# A nanobody on the helix-and-strand face of a SirA-like protein

The surface covered here has two textures. One side is a helix, lined with polar and charged side chains. The other is a pair of strands, where greasy side chains alternate with polar ones. A short loop joins the two regions. The target is a SirA-like protein from Bacillota, and the binder is a nanobody, a single antibody domain that makes contact mostly through three loops: CDR1, CDR2 and CDR3.

Target sequence: MPNILDARGRSCPEPVIITENAIKSNPNSSLKVLVDSYAAVENITRFVTKKGYNVNIEENNHEFTLNIKK

Starting nanobody: QVQLVESGGGLVQAGGSLKVSCAASGRTFIFLLMAWFRQAPGKEREFVSGIDLFGDTNYADSVKGRFTISRDNTKNTVSLQMDSLKPEDTAVYYCAASSYYGSNINWDSAYYYWGQGTQVTVSS

Co-folded model of the target and the binder:
């Protein structure tokens, strides 16, 4: 079952913190993070790629899904 | 749904300068990587320069110090300023963009959307 985290409506640094906690709990699982700002996309992408994860971004109706996988 | 359109190509004398630009339609779609490739007649397409979401750049050795890549995320555009042009820079220049960001970027094998290309011709 994919882990889906909803960080929409959250301000910096909360989306990154939510993502970090999910990775610590399940470091080898794939993760979807929902965000609604470019700042969150940038900050999460920077954080997870430094940890060795890959990111694919999808956009729908002014919201973003970050697909994070090792 | 996503279109990349290059502009600014043309004919220039050796030693001259030229700027090519690429605009992406769909301003709500963010690209994590943007790049320029080129292909001369009878040769394989080659990487020229890339820039990531954070503004970090990479250049092929053959253009380093002569070409400068930049991006404007508010306009969803990427540009390549080409100075000290040589006849061997003659090629079709392609804009490329990706929604994928890896922990180790391989600019040659990233998953790109591609533009139609713009011709750059450098005469001696």
């Amino acid at each position: 079952m994919p882990n889906i985290l909803d960080a929409r409506g959250r301000s910096c640094p909360e989306p990154v913190i939510i993502t970090e906690n999910a990775i610590k709990s399940n470091p080898n699982s794939s993760l979807k993070v929902l965000v609604d700002s470019y700042a969150a996309v940038e900050n999460i992408t920077r954080f997870v790629t430094k940890k060795g994860y890959n990111v694919n971004i999808e956009e729908n109706n002014h919201e973003f899904t970050l697909n994070i996988k090792k | 749904q996503v279109q990349l359109v290059e502009s600014g190509g043309g004919l220039v004398q050796a030693g001259g300068s030229l700027k090519v630009s690429c605009a992406a339609s769909g301003r709500t779609f963010i690209f994590l990587l943007m790049a320029w490739f080129r292909q001369a007649p009878g040769k394989e397409r080659e990487f020229v320069s890339g820039i990531d979401l954070f503004g970090d750049t990479n250049y092929a050795d053959s253009v380093k110090g002569r070409f400068t890549i930049s991006r404007d995320n508010t306009k969803n555009t990427v540009s390549l300023q080409m100075d000290s042009l040589k006849p061997e820079d003659t090629a079709v220049y392609y804009c490329a963009a990706s929604s994928y960001y890896g922990s180790n970027i391989n600019w040659d094998s990233a998953y790109y959307y591609w533009g139609q290309g713009t011709q750059v011709t450098v005469s001696s």

Residues are numbered straight along each chain as shown, not by an antibody scheme.

Every structure and every outcome below was computed, not measured, and whether any of these designs really binds is unknown.

In the starting model, CDR1 of the binder covered the greasy strand patch. Ile30 lay against target Tyr38, Ile57 and Phe64, Leu32 against target Val55 and Ile57, and Phe29 against target Glu59. CDR2 reached the helix, with Leu53 on target Glu42 and Phe54 on target Glu42, Thr45 and Arg46. CDR3 ran beside the strand. Ser99 and Tyr101 made backbone-to-backbone hydrogen bonds with target Ile57 and Val55, while Tyr100 and Ser103 met target Asn54.

Each round tested one or two substitutions on the reference, the best design so far. Only a round that the calculation favored over the reference replaced it; otherwise its substitutions were dropped. Before reading each outcome, try to predict it from the chemistry.

## CDR3 along the target strand

Round 1 tested p.Tyr100Gln + p.Gly102Glu, both in CDR3. The pair was strongly disfavored by the calculation. In the reference, Tyr100 hydrogen-bonded to target Asn54 and lay against it, while Gly102 made only light contact there. Neither new side chain could be placed reliably. A likely reason is that the pair gave up an aromatic ring and put a bulky charge where there had been no side chain, but the two effects cannot be separated.

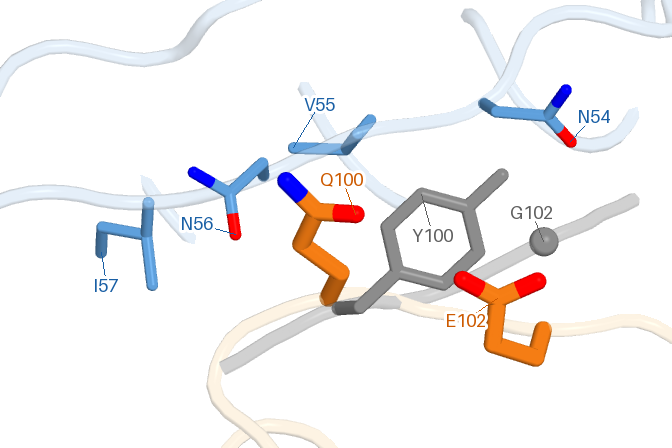
With the old side chains in gray, the new in orange and the target in blue, this close-up shows p.Tyr100Gln + p.Gly102Glu laid onto the earlier pose, near target Asn54, Val55, Asn56 and Ile57. Throughout, dashed lines are the polar contacts of just the one model drawn; a bond that most other predictions lack is treated as absent in the text.

Round 2 tested p.Arg27Tyr in CDR1 with p.Tyr101Ser in CDR3. Predicted binding was plainly weaker. Arg27 had no steady contact to lose, whereas Tyr101 covered target Thr45 and Thr49 as well as pairing through its backbone with target Val55. The smaller serine probably left part of that surface uncovered, although the model did not settle either new residue and the tyrosine at 27 may also have mattered.

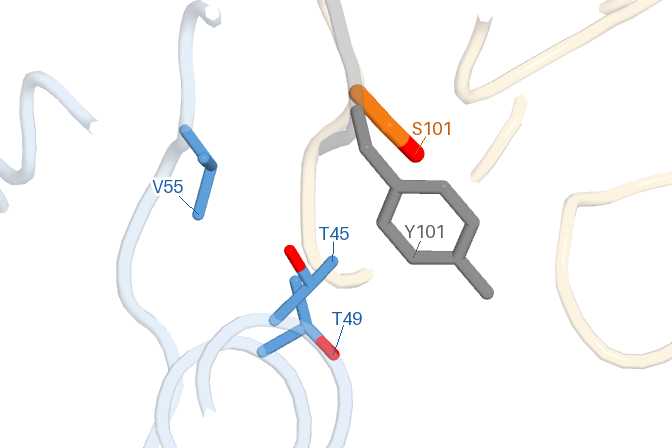
This close-up shows p.Tyr101Ser near target Thr45, Thr49 and Val55.

## CDR1 and CDR2 over the strand patch and helix

Round 3 tested p.Leu32Ile in CDR1 with p.Phe54Tyr in CDR2. The result was a much poorer predicted binder. Leu32 had filled a place over target Val55 and Ile57, and Phe54 had covered target Glu42, Thr45 and Arg46. Both changes look mild: one reshapes a greasy side chain, the other adds a hydroxyl to a ring. The positions of the new side chains were uncertain, so the contacts do not show which change did the harm.

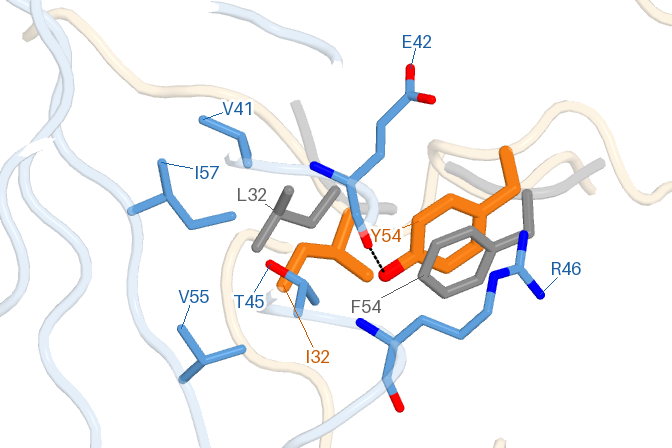
This close-up shows p.Leu32Ile + p.Phe54Tyr near target Val41, Glu42, Thr45, Arg46, Val55 and Ile57.

Round 4 tested p.Thr28Ala in CDR1. Predicted binding was about the same, so the reference stayed. Thr28 had only grazed target Tyr38, Glu59 and His62, and Ala28 kept a slight touch on Glu59 alone. The likely reading is that threonine had contributed little here.

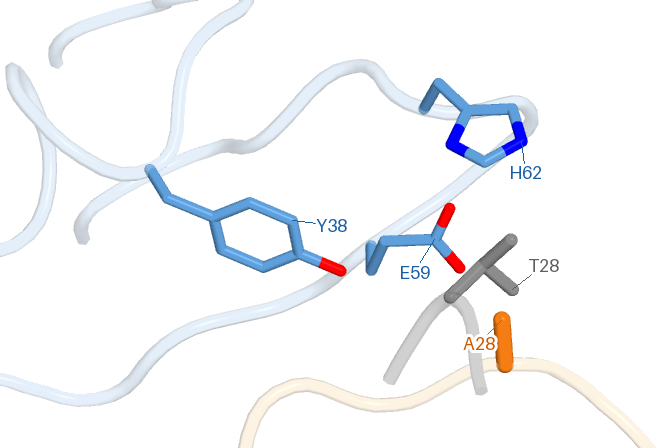
This close-up shows p.Thr28Ala near target Tyr38, Glu59 and His62.

Round 5 tested p.Leu32Ile by itself. The modelled interaction again became much weaker, so this substitution was enough to cause a large loss without any change at Phe54. Leucine and isoleucine are equally greasy and equal in size, but they branch at different points. Shape therefore seems to matter over target Val55 and Ile57, though the new side chain had no dependable position to confirm it.

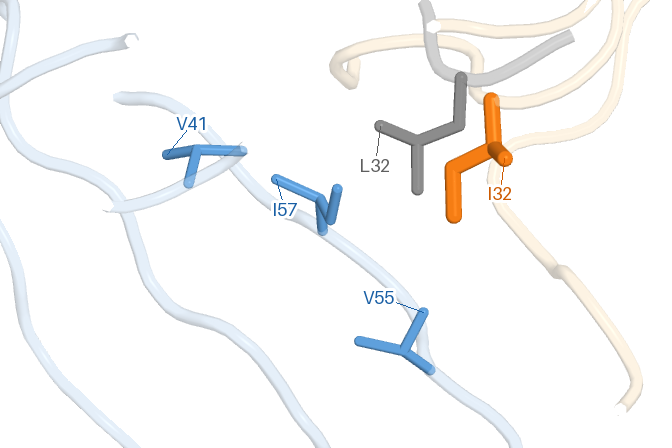
This close-up shows p.Leu32Ile near target Val41, Val55 and Ile57.

Round 6 tested p.Leu32Asn. It was expected to hurt binding badly. Asparagine is polar, and it replaced a greasy side chain that had rested on two greasy target residues, Val55 and Ile57. That mismatch is a plausible cause, even though the model gave no trustworthy contacts for Asn32.

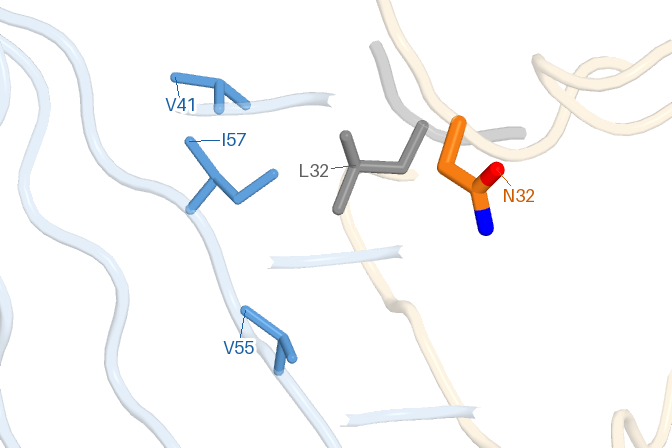
This close-up shows p.Leu32Asn near target Val41, Val55 and Ile57.

Round 7 tested p.Thr28Ser in CDR1 with p.Ser103Ile in CDR3. The calculation disfavored the pair strongly. Ser103 had sat against target Gly52, with its backbone hydrogen-bonded to target Asn54; Thr28 had made only glancing contact. Isoleucine is bulkier and greasier than serine, which may not suit this spot, but neither substitution was isolated and neither was placed with confidence.

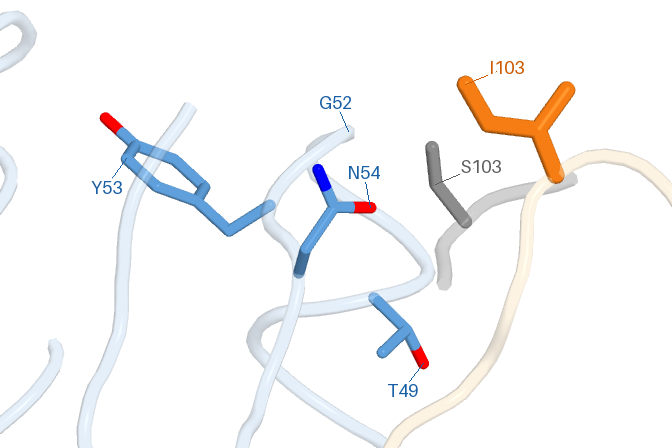
This close-up shows p.Ser103Ile laid onto the earlier pose, near target Thr49, Gly52, Tyr53 and Asn54.

Round 8 tested p.Leu32Val. This made a poorer predicted binder, by a plain margin rather than a large one. Valine stays greasy but is smaller than leucine, so it probably filled the space over target Val55 and Ile57 less well. Its modelled position was again unsettled.

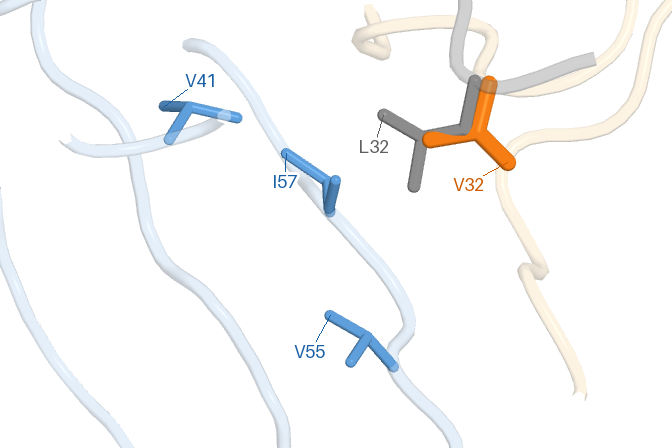
This close-up shows p.Leu32Val near target Val41, Val55 and Ile57.

Round 9 tested p.Thr28Phe in CDR1 with p.Leu53Glu in CDR2. Predicted binding was plainly weaker. Leu53 had rested on target Glu42, and a glutamate there would bring a second negative charge near the first. Repulsion is a reasonable suspicion, but the large ring at 28 could also be to blame, and the model fixed neither residue.

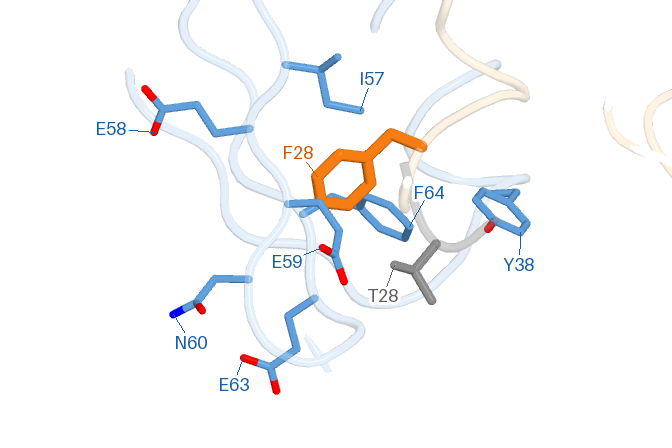
This close-up shows p.Thr28Phe laid onto the earlier pose, near target Tyr38, Ile57, Glu58, Glu59, Asn60, Glu63 and Phe64.

## Binder position 103 and the target loop, with CDR1 alongside

Round 10 tested p.Ser103Tyr in CDR3. The modelled interaction became much weaker. The compact serine beside target Gly52 gave way to a large aromatic side chain with no reliable placement. Tyrosine may simply have been too big for this site.

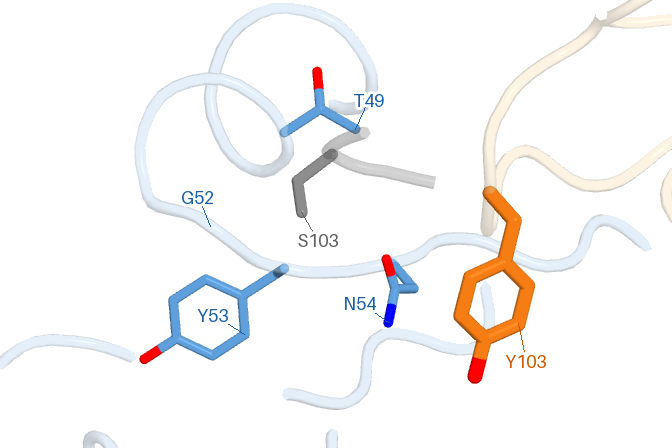
This close-up shows p.Ser103Tyr laid onto the earlier pose, near target Thr49, Gly52, Tyr53 and Asn54.

Round 11 tested p.Leu32Trp. It, too, was strongly disfavored by the calculation. Tryptophan is greasy enough for target Val55 and Ile57 but far larger than leucine, so excess bulk is the likely problem. No firm contacts were modelled for it.

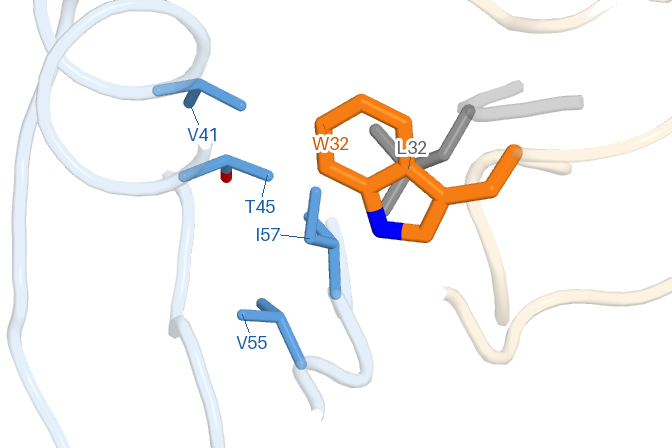
This close-up shows p.Leu32Trp near target Val41, Thr45, Val55 and Ile57.

Round 12 tested p.Ser103Pro. Predicted binding was much stronger, and this design became the new reference. Pro103 kept the contact with target Gly52, while the backbone hydrogen bond to target Asn54 no longer appeared. Elsewhere, binder Asn73 gained a hydrogen bond to target Tyr38 and lay against it. Proline is compact and rigid, so it may hold the loop in a suitable shape without crowding the target; the contacts alone do not account for so large a gain.

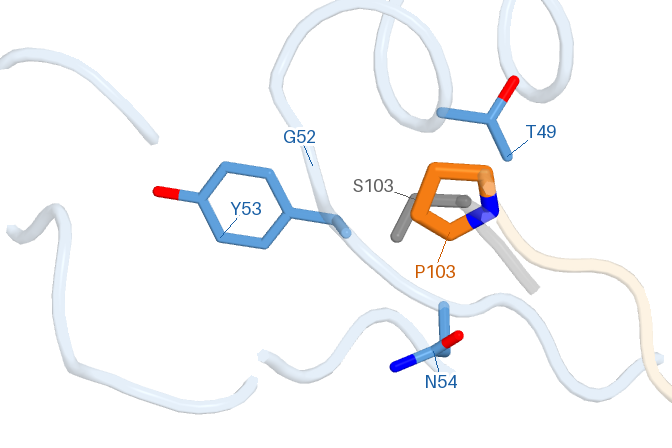
This close-up shows p.Ser103Pro near target Thr49, Gly52, Tyr53 and Asn54.

## The CDR3 tip, with Phe29 of CDR1

Round 13 tested p.Phe29Tyr in CDR1 with p.Tyr100His in CDR3. The combination was a much poorer predicted binder. In the reference, Tyr100 now lay against target Asn56, and Phe29 only brushed target Ile57 and Glu59. The variant was modelled in a different pose, with His100 lightly touching target Cys12, Ala39 and Asn43 and Tyr29 making no lasting contact. Because the whole arrangement moved, the loss cannot be assigned to either residue.

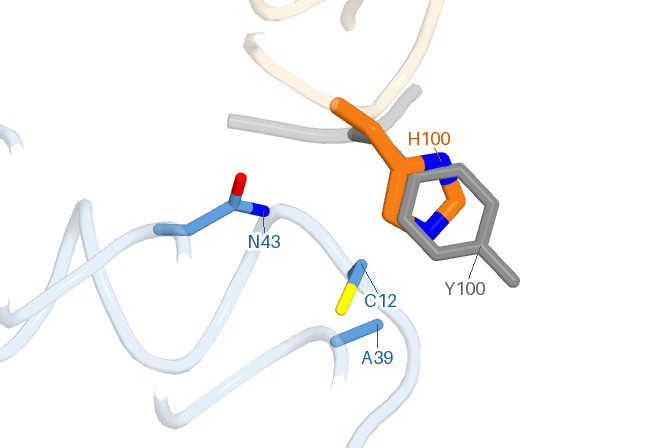
This close-up shows p.Tyr100His, with the old binder laid onto the new pose, near target Cys12, Ala39 and Asn43.

Round 14 tested p.Gly102Pro. It was expected to hurt binding badly. Gly102 had made only faint contact with target Thr49, Tyr53 and Asn54, so little direct contact was at stake. Glycine is the most flexible residue and proline the most rigid; the loop may need that freedom at 102. The position of Pro102 was not well determined.

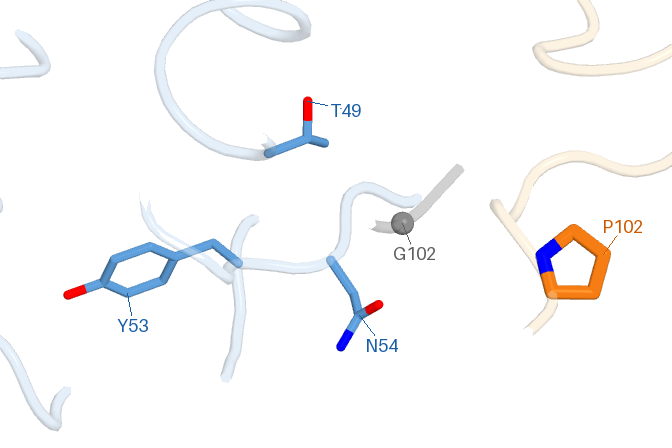
This close-up shows p.Gly102Pro laid onto the earlier pose, near target Thr49, Tyr53 and Asn54.

Round 15 tested p.Tyr100Ser + p.Gly102Pro. Once more the predicted binding was much weaker. The proline had already caused a large loss alone, so this round says little about serine at 100. Serine does lack the ring that had covered target Asn56, but neither new residue was modelled with confidence.

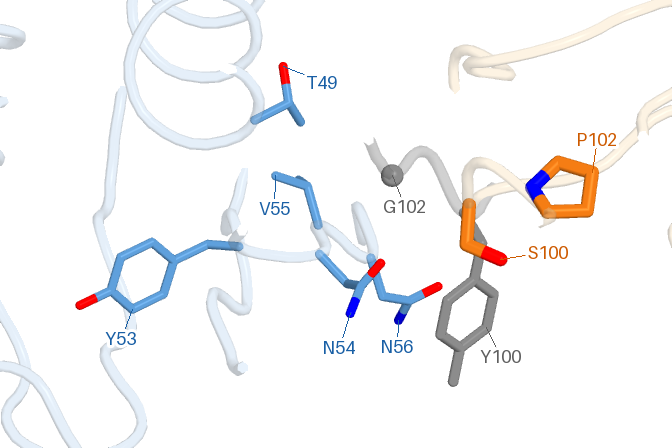
This close-up shows p.Tyr100Ser + p.Gly102Pro laid onto the earlier pose, near target Thr49, Tyr53, Asn54, Val55 and Asn56.

## CDR1 between target Tyr38 and Glu59

Round 16 tested p.Thr28Asn + p.Ile30Phe, both in CDR1. The calculation plainly favored the pair, which was carried forward as the new reference. Asn28 hydrogen-bonded to target Glu59 and lay against it, where Thr28 had only skimmed the surface. Phe30 stayed on target Tyr38 and Phe64 and exchanged Ile57 for Val41.

Nearby contacts also shifted. Binder Phe31 and Tyr101 moved onto target Ile57, while Leu32 lost its contact there, Leu53 left target Thr45, and Asn73 lost its hydrogen bond to Tyr38. A polar partner for a charged residue and a ring among aromatic ones are both sensible matches, but the two substitutions were never separated.

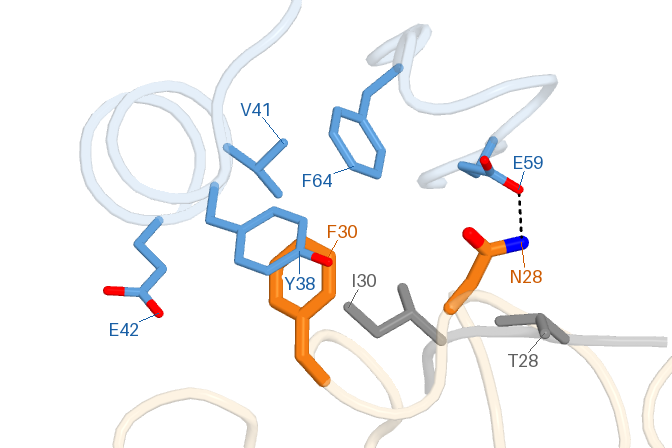
This close-up shows p.Thr28Asn + p.Ile30Phe, with the old binder laid onto the new pose, near target Tyr38, Val41, Glu42, Glu59 and Phe64.

## The strand-pairing part of CDR3

Round 17 tested p.Ser99Arg + p.Tyr101Arg. The modelled interaction became much weaker. Ser99 had hydrogen-bonded to target Asn56 and paired with Ile57 through its backbone; Tyr101 had covered target Thr45 and Ile57 and paired with Val55. Two long, charged side chains are a poor replacement for a small polar one and an aromatic one, which may explain the loss. The arginines had no clear positions, and their effects were not separated.

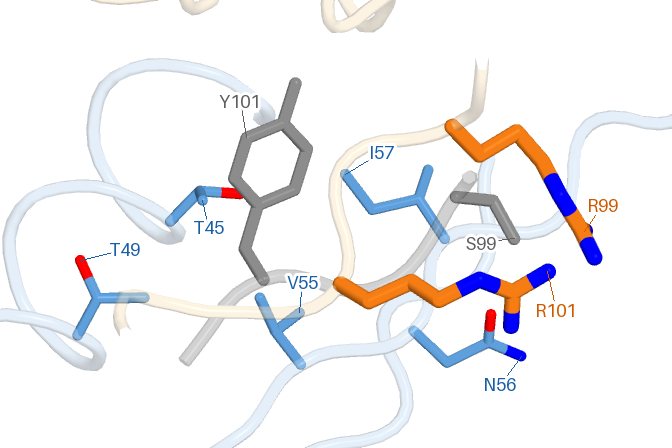
This close-up shows p.Ser99Arg + p.Tyr101Arg near target Thr45, Thr49, Val55, Asn56 and Ile57.

Round 18 tested p.Gly102Pro on the updated reference. It was again strongly disfavored. This time Pro102 was placed, and it made fuller contact with target Thr49 and Asn54 than glycine had, while Asn28 lost its contact with target Glu59. More local contact did not bring stronger predicted binding, and lost loop flexibility remains the likeliest reason.

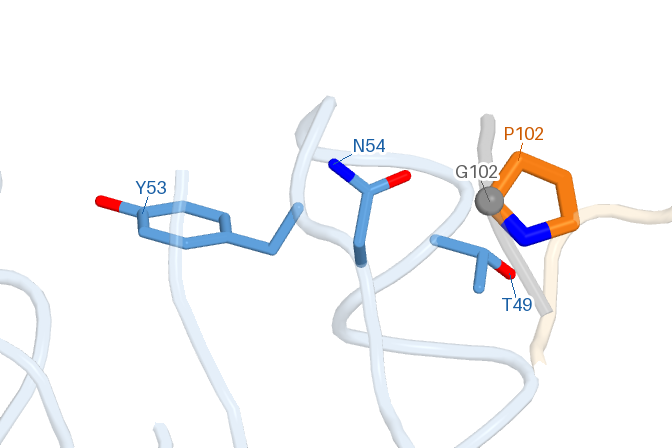
This close-up shows p.Gly102Pro near target Thr49, Tyr53 and Asn54.

## The complete interface

The best design overall was the one from round 16, carrying p.Thr28Asn, p.Ile30Phe and p.Ser103Pro. It was a much better predicted binder than the starting nanobody, and its modelled interface is held with moderate confidence.

Final nanobody: QVQLVESGGGLVQAGGSLKVSCAASGRNFFFLLMAWFRQAPGKEREFVSGIDLFGDTNYADSVKGRFTISRDNTKNTVSLQMDSLKPEDTAVYYCAASSYYGPNINWDSAYYYWGQGTQVTVSS

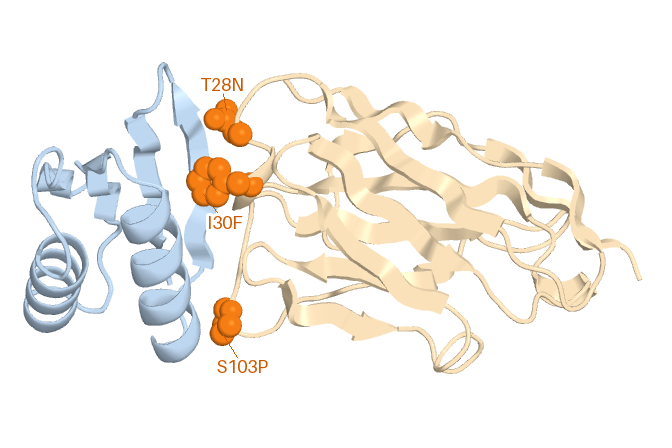
The whole final complex is shown with the target in pale blue, the binder in pale orange, and the side chains that differ from the start as orange spheres.

## What this target wants from a binder

Over the target's greasy strand patch and neighboring Tyr38, the predictions favor large greasy side chains from CDR1. In the final model, Phe30 and Phe31 do this work. Leu32 tolerated none of the four replacements tried, whether reshaped, smaller, larger or polar. Those tests came before the CDR1 contacts shifted, however, and Leu32 is no longer a main contact.

Near target Glu59, a polar side chain such as Asn28 looks suitable, though its benefit was seen only together with Phe30. On the helix, Leu53 and Phe54 cover target Glu42, Thr45 and Arg46. The predictions give reason to avoid a negative charge at 53, but that evidence comes from a paired change.

In CDR3, the predictions favor keeping Ser99 and Tyr101, which pair with the strand, and an aromatic Tyr100 beside target Asn56. All of the evidence at these three positions comes from combined substitutions. The clearest lessons are next door. Position 102 should stay glycine, since proline there was costly by itself in two different references. Position 103, beside target Gly52 and Tyr53, favors compact, rigid proline, while bulky tyrosine is best avoided.